# Designing a minibinder against a FliL family protein

A leucine in a loop of the target sat at the center of this binding site, with a glutamine and a proline as its neighbors and helical side chains close by. The target was a flagellar basal body-associated FliL family protein from Thiohalophilus sp., and the binder was a helical miniprotein of 79 residues.

Target sequence: MKPRVLFALLVPLLLAPPLWAEDEEDKSEAEEQAAPVVYTAMQPALVVNVNDKGRVRHMQVSVQLKLSDKTIEQYIQQYNPALRHELVMLLSDQPVKKLTSAQGKITLRDEALSALQKVMQEHIQLPAIEAVYFTEMVIQ

Starting binder: STPEEDFLEVMAIYRRALARAKEAELRRQIYRLAFGYRPAYKQGKAKEFAASAPERYREVLGSVLSPEDFERFLEILRK

Backbone model:
């Protein structure tokens, strides 16, 4: 007989009344297996220098990360400084023409995903992040 | 093999599973298993975790792992 993984069936749920009158964080929700995709914002927004035909300009970037599961958020928060550093290194000194073109944005998004996944693999041995979105890019 | 080497090998198996899994729900299930295993292993409770869940491991990971990776995964968890 093979015991089942209780990943979808939490013991506290079986022992307790429904989700219960508790408004605490108990993760006895059976719906965790059906939980929707999670998006988490990288706070605060990034500020980087970019290259406008040899002139330095500042860009403010808002970033959202797509995660497969809510439990991943704690690791994103734990390694936030390393993740932010990778994005600063990627985006710094990029040509404004690339940053404002559709193909440039797609390329940078793919590169950002790979860089952040590498950071997460180095620390928790899993890529963790499904996608990176630059939800706001304002060049000043 | 050392416990740290076993841990890293199991995490590599999870990464290979994620590389093959394309559907979001399957990927979510793999991450949930990996993030259940990781803290359990670091707390010395990997056997307890695996014993409570071998069929679930088989169902989720069996659909995406090579037979060799799956057998190695089970071998490590029996330690």
């Amino acid at each position: 007989m093979k015991p089942r993984v209780l990943f979808a069936l939490l013991v506290p749920l079986l022992l307790a009344p429904p989700l219960w009158a508790e408004d605490e964080e108990d993760k006895s929700e059976a719906e965790e297996q059906a939980a929707p995709v999670v998006y988490t914002a990288m706070q605060p927004a990034l500020v980087v220098n970019v290259n406008d035909k040899g002139r330095v300009r500042h860009m403010q970037v808002s970033v959202q990360l797509k995660l497969s599961d809510k439990t991943i958020e704690q690791y994103i928060q734990q390694y936030n400084p390393a993740l932010r550093h990778e994005l600063v290194m990627l985006l710094s000194d990029q040509p404004v023409k690339k940053l404002t073109s559709a193909q440039g944005k797609i390329t940078l998004r793919d590169e950002a995903l790979s860089a952040l996944q590498k950071v997460m693999q180095e620390h928790i041995q899993l890529p963790a992040i499904e996608a990176v979105y630059f939800t706001e890019m304002v060049i000043q | 093999s050392t416990p740290e080497e076993d841990f890293l090998e199991v995490m590599a198996i999870y990464r290979r599973a994620l590389a093959r899994a394309k559907e979001a729900e399957l990927r979510r299930q793999i991450y949930r298993l990996a993030f259940g295993y990781r803290p359990a292993y670091k707390q010395g409770k990997a056997k307890e975790f695996a014993a409570s869940a071998p069929e679930r491991y088989r169902e989720v990971l069996g659909s995406v792992l090579s037979p060799e990776d799956f057998e190695r995964f089970l071998e490590i968890l029996r330690k």

Every structure and binding outcome here came from prediction, with nothing measured in an experiment.

At the start, that leucine, target Leu126, was surrounded by binder Met11 and Arg15 from helix 1 and by Tyr31, Ala34 and Phe35 from helix 2. Binder arginines reached toward target Asp69 and Glu130. All mutations were in the binder. Each design was compared with its parent, the best design up to that point, and replaced it only if predicted to bind better.

## Design 1: R15I and E55M

With R15I and E55M, the binder was expected to bind far less tightly. Binder Arg15 had rested against target Gln121, Gln125 and Leu126 and hydrogen-bonded to the Gln125 backbone, while Glu55, in helix 4, had no consistent contact. The mutant could not be placed reliably on the target. Isoleucine is shorter than arginine and its side chain cannot donate a hydrogen bond, a plausible cause, although E55M may have contributed.

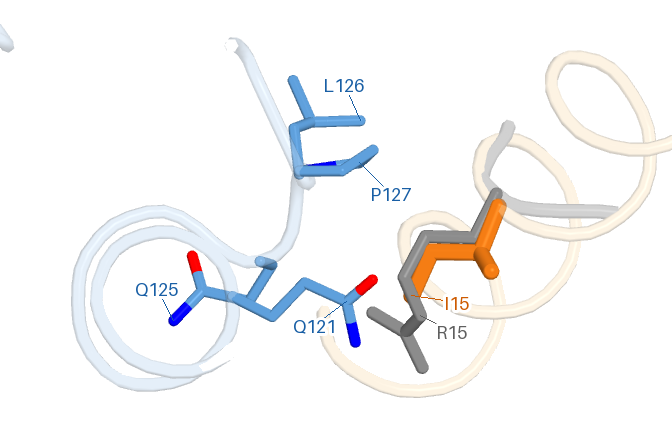
R15I overlaid on the parent's pose near target Gln121, Gln125 and Leu126, with the old side chain gray, the new one orange and target residues blue. These views use one predicted model apiece and draw its polar contacts as dashes; the text counts only contacts that most of the models share.

## Design 2: Y31H and L33M

For Y31H with L33M, the predicted verdict on binding was strongly unfavorable. Binder Tyr31 had lain against target Ser68, Ile72, Leu126 and Ala128, with a hydrogen bond to the Ala128 backbone. Histidine kept that bond but lost Ile72 and Leu126. The binder shifted, and its Arg28 parted from target Asp69. Position 33 made no lasting contact as either residue, so the smaller, more polar ring at 31 was the likelier cause.

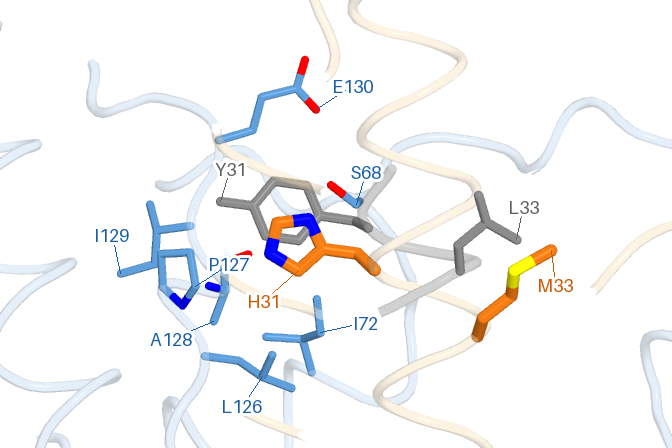
Y31H and L33M, shown with target Ser68, Ile72, Leu126 and Ala128.

## Design 3: Y31E

The binder with Y31E was predicted to bind much less avidly than the parent. No dependable binding mode emerged. Glutamate removed the aromatic ring and brought a negative charge to a position facing target Ile72 and Leu126. Burying a carboxylate costs it its bound water, and these nonpolar side chains probably offered nothing in return.

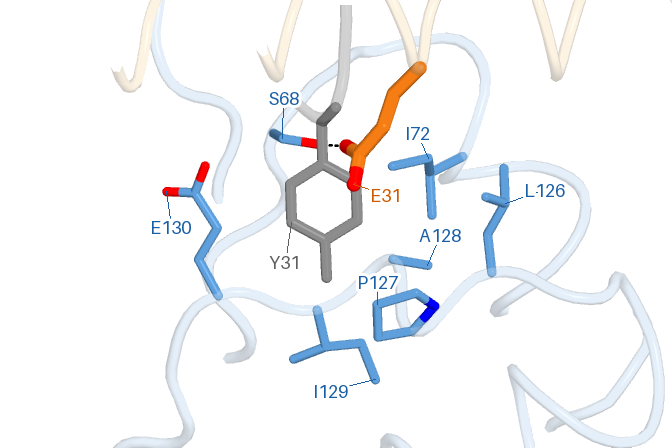
Y31E beside target Ile72, Leu126 and Ala128.

## Design 4: R27S and R38A

With R27S and R38A in place, modelled engagement of the target was far worse. Binder Arg27 had formed a salt bridge with target Glu130. Farther along helix 2, Arg38 had touched target Ile124 and hydrogen-bonded to the backbone of His123 and Ile124. Neither short replacement could be expected to span those distances, and the binder's position became uncertain. The two losses could not be weighed separately.

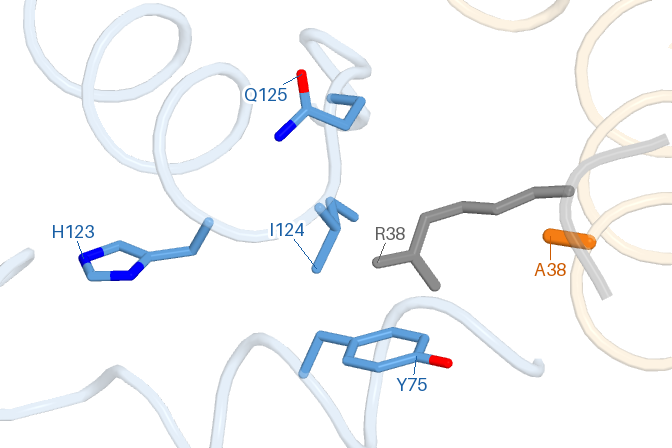
R38A near target Tyr75, His123, Ile124 and Gln125.

## Design 5: M11H and R32Y

Carrying M11H and R32Y, the binder was severely impaired in predicted binding. Binder Met11 had leaned on target Gln125 and Leu126, and Arg32 had paired with target Asp69. The mutant had no convincing placement. Histidine is more rigid and polar than methionine, and tyrosine cannot form a salt bridge, so either mutation could have been responsible.

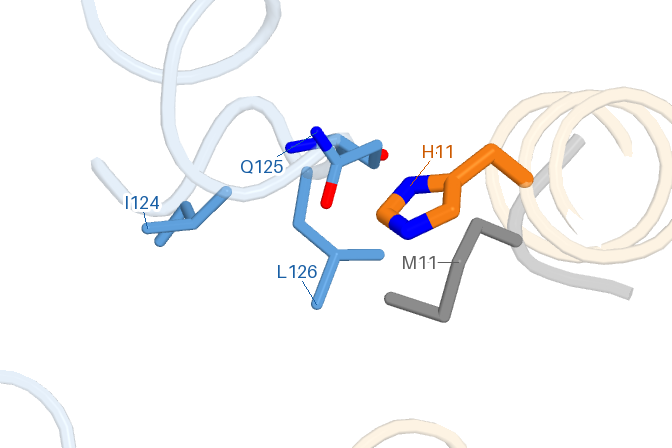
M11H overlaid on the parent's pose beside target Gln125 and Leu126.

## Design 6: F7L and A53K

As a result of F7L and A53K, a great deal of predicted affinity was lost. Binder Phe7 had touched target Gln125, but leucine did not hold that contact, and binder Arg38 no longer lay against target Ile124. Position 53, in a loop, made no regular contact before or after. A flat ring may cover the glutamine better than leucine does, though these modest changes did not fully explain so large a drop.

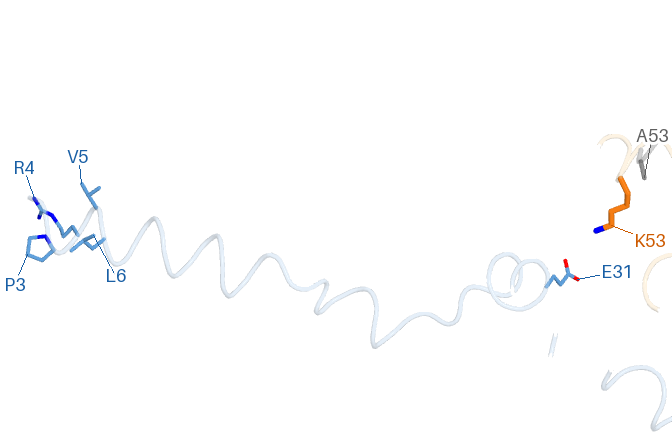
A53K, drawn with target Pro3, Arg4, Val5, Leu6 and Glu31.

## Design 7: R15K and R32N

With R15K and R32N, the binder was expected to bind much less tightly. The prediction did not settle on a trustworthy complex. Lysine preserved the charge at binder position 15 but lacked the flat guanidinium group of arginine, which is well suited to bonding with backbone at target Gln125. Asparagine at 32 gave up the charge that had matched target Asp69. Either or both may have mattered.

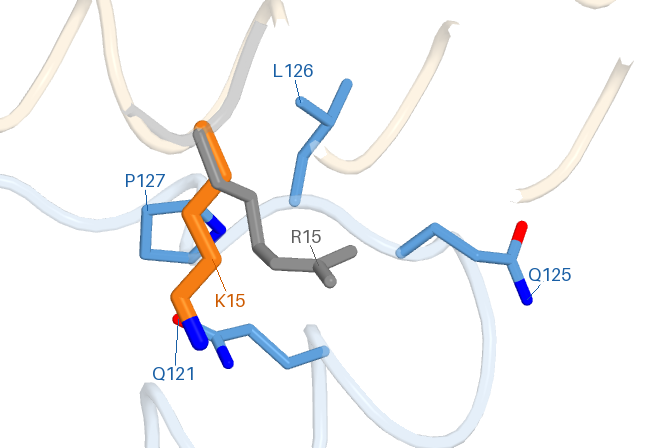
R15K overlaid on the parent's pose near target Gln121, Gln125 and Leu126.

## Design 8: R27Y and A53V

The computed verdict on R27Y with A53V was strongly unfavorable. Again the binder could not be located with confidence. Tyrosine offered no positive charge to replace the salt bridge from binder Arg27 to target Glu130. Ala53 had been outside the interface, which made position 27 the more natural suspect without clearing the valine.

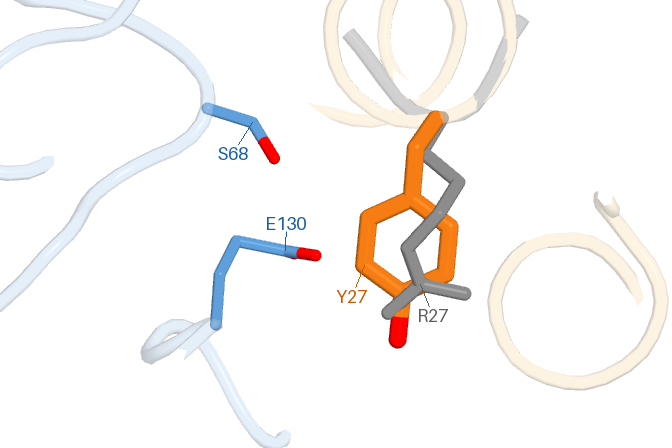
R27Y overlaid on the parent's pose near target Ser68 and Glu130.

## Design 9: F7L and E55D

The binder with F7L and E55D was predicted to bind less avidly than the parent. As in design 6, binder Leu7 lost target Gln125 and Arg38 lost its packing against target Ile124. Position 55 stayed clear of the target. The repeated pattern suggested that Phe7 was useful, while the milder drop hinted that the accompanying mutation also counted. F7L was never tested alone.

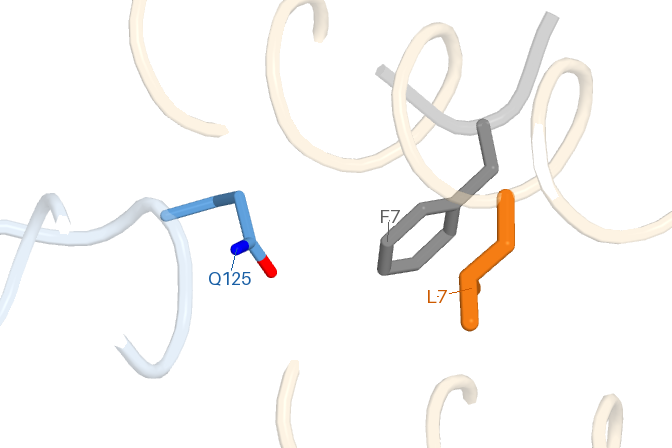
F7L next to target Gln125.

## Design 10: A34E and R38K

With A34E and R38K in place, the target was engaged far worse in the model. No credible arrangement of the complex was found. Binder Ala34 had sat directly against target Leu126, where a larger, charged side chain would probably fit poorly. Lysine at 38 may also have failed to reproduce arginine's hydrogen bonds to the target backbone at His123 and Ile124.

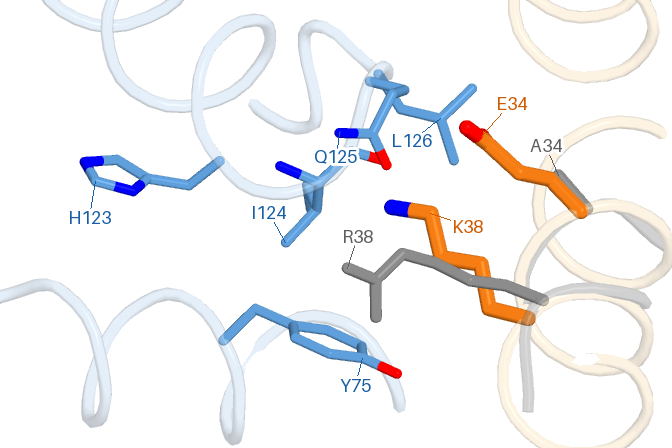
A34E and R38K overlaid on the parent's pose near target His123, Ile124 and Leu126.

## Design 11: F35L

Carrying F35L, the binder was improved in predicted binding. Binder Phe35 had contacted target Ile72, Tyr75, Ile124 and Leu126. Leucine gave up Ile124, kept the others and added Thr71. A branched aliphatic side chain may have nestled into this hydrophobic patch more comfortably than a rigid ring. The mutation was carried forward, and this design became the parent.

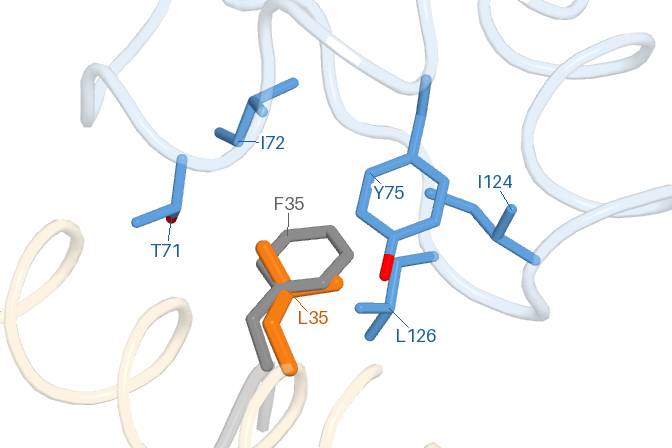
F35L among target Thr71, Ile72, Tyr75, Ile124 and Leu126.

## Design 12: E25D

As a result of E25D, predicted affinity was essentially neither gained nor lost. Binder Glu25, in helix 2, had only grazed target Ala34 and Ala35, and the shorter aspartate made no persistent contact. The salt bridge from binder Arg28 to target Asp69 also disappeared, suggesting that it was not essential by itself. The parent kept Glu25.

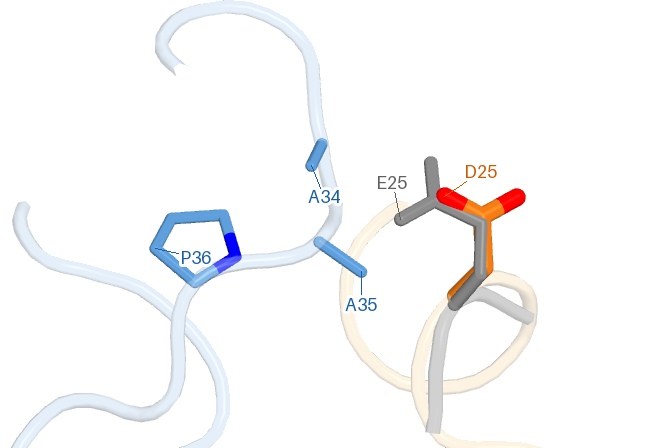
E25D near target Ala34, Ala35 and Pro36.

## Design 13: R27E

With R27E, the binder was expected to bind far less tightly. The salt bridge to target Glu130 vanished, and the new glutamate merely brushed target Ser68. Binder Leu18 also lost target Pro127, and Arg28 stopped lying against Ser68 and Asp69. Reversing the charge probably turned attraction into repulsion. Together with the serine and tyrosine designs, this single mutation argued for a positive charge at 27.

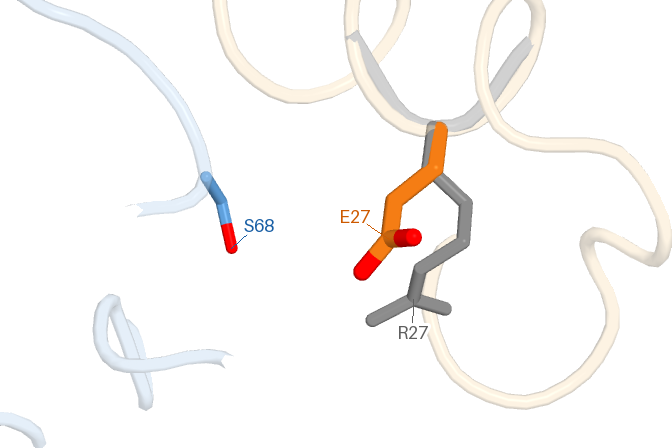
R27E near target Ser68, with the parent overlaid on the new pose.

## Design 14: Y31H

For Y31H alone, the predicted verdict was strongly unfavorable. Histidine retained target Ser68, Leu126 and the hydrogen bond to Ala128, but lost Ile72. The binder moved: its Arg28 left target Asp69, took over Glu130 from Arg27 and came close to the like-charged target Lys66. The backbone bond was evidently not enough, and the larger tyrosine ring seemed necessary to reach Ile72 and hold helix 2 in position.

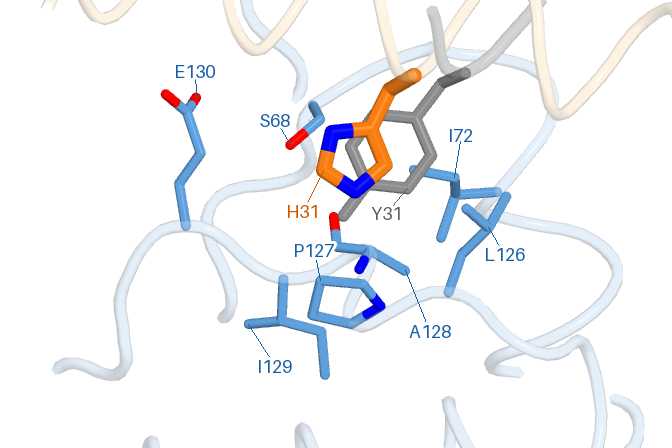
Y31H with target Ser68, Ile72, Leu126, Ala128 and Glu130.

## Design 15: R15K and E25D

The binder with R15K and E25D was predicted to bind less avidly than the parent. Binder Lys15 touched only target Pro127, giving up Gln121, Leu126 and Gln125 along with the backbone hydrogen bond. Asp25 skimmed target Ala34, while the Arg28 salt bridge to target Asp69 and the Leu35 contact with target Thr71 were lost. Because E25D alone had been neutral, R15K was the probable cause: charge did not appear to substitute for arginine's shape.

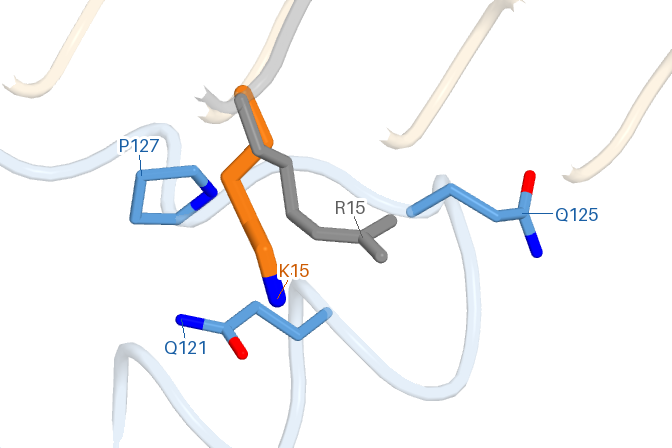
R15K near target Gln121, Gln125 and Pro127, with the parent overlaid on the new pose.

## Design 16: P39A and S52G

With P39A and S52G in place, modelled engagement of the target was better than the parent's. Neither binder position made sustained contact before or after, and Leu35 lost target Thr71, so the contacts did not explain the gain. Proline strains helices, and alanine may have relaxed helix 2 just beyond Arg38, but S52G in helix 3 could also have been responsible. Both mutations were carried into the new parent.

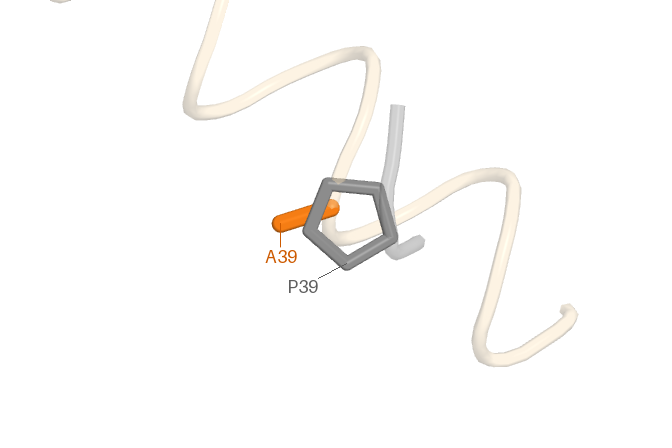
P39A, with no target residue close enough to be drawn.

## Design 17: L18F and R28Q

Carrying L18F and R28Q, the binder was greatly impaired in predicted binding. Binder Leu18 had rested on target Pro127, whereas phenylalanine met Glu130 instead. Binder Arg28 had touched target Ala34, Ser68 and Asp69, bonding to the Ala34 backbone and pairing with Asp69. Glutamine only touched target Ala35 and bonded to its backbone. Binder Arg32 also lost its packing against Asp69, and Leu35 lost target Tyr75. Added bulk at 18 or lost charge at 28 might have unsettled these contacts, and neither mutation was kept.

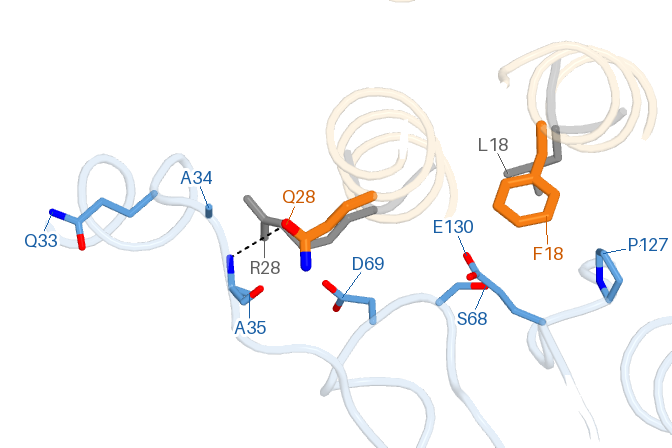
L18F and R28Q with target Ala34, Ala35, Ser68, Asp69, Pro127 and Glu130.

## The best design

Design 16, carrying F35L, P39A and S52G, was the best overall. It was predicted to bind far better than the starting binder, and its interface was modelled with confidence.

Final binder: STPEEDFLEVMAIYRRALARAKEAELRRQIYRLALGYRAAYKQGKAKEFAAGAPERYREVLGSVLSPEDFERFLEILRK

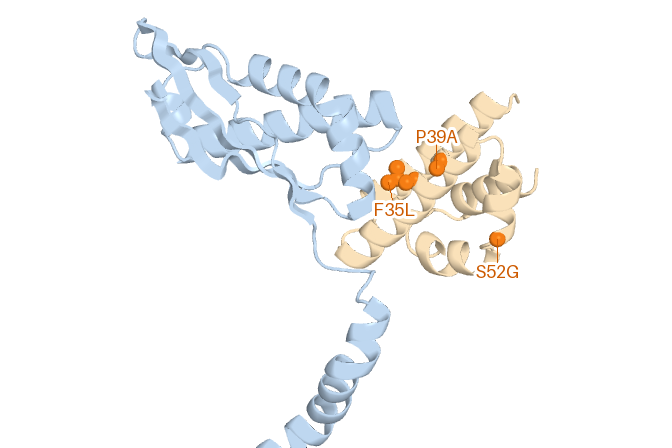
The whole final complex, with the target pale blue, the binder pale orange and the side chains that differ from the start as orange spheres.

## What this target wants from a binder

The predictions favored a nonpolar center around target Ile72, Tyr75 and Leu126. Single mutations supported tyrosine at binder position 31, combining packing with a bond to the target Ala128 backbone, and leucine over phenylalanine at 35. Binder Met11 and the small Ala34 completed the cover over Leu126, with Phe7 against target Gln125 and Leu18 against Pro127, although these positions were only changed in pairs.

Around that center, the predictions favored arginines. The evidence was strongest for binder Arg27, facing target Glu130, and Arg15, bonding to the target Gln125 backbone. Paired mutations gave weaker support to Arg28 and Arg32 beside target Asp69, and to Arg38 beside target His123 to Gln125. Away from the interface, Ala39 and Gly52 were favored as a pair.

The predictions argued against histidine or glutamate at binder position 31, a negative charge at 27 and, less directly, a charged side chain at 34. They also cautioned against treating lysine as an equivalent of arginine where the partner was the target's backbone.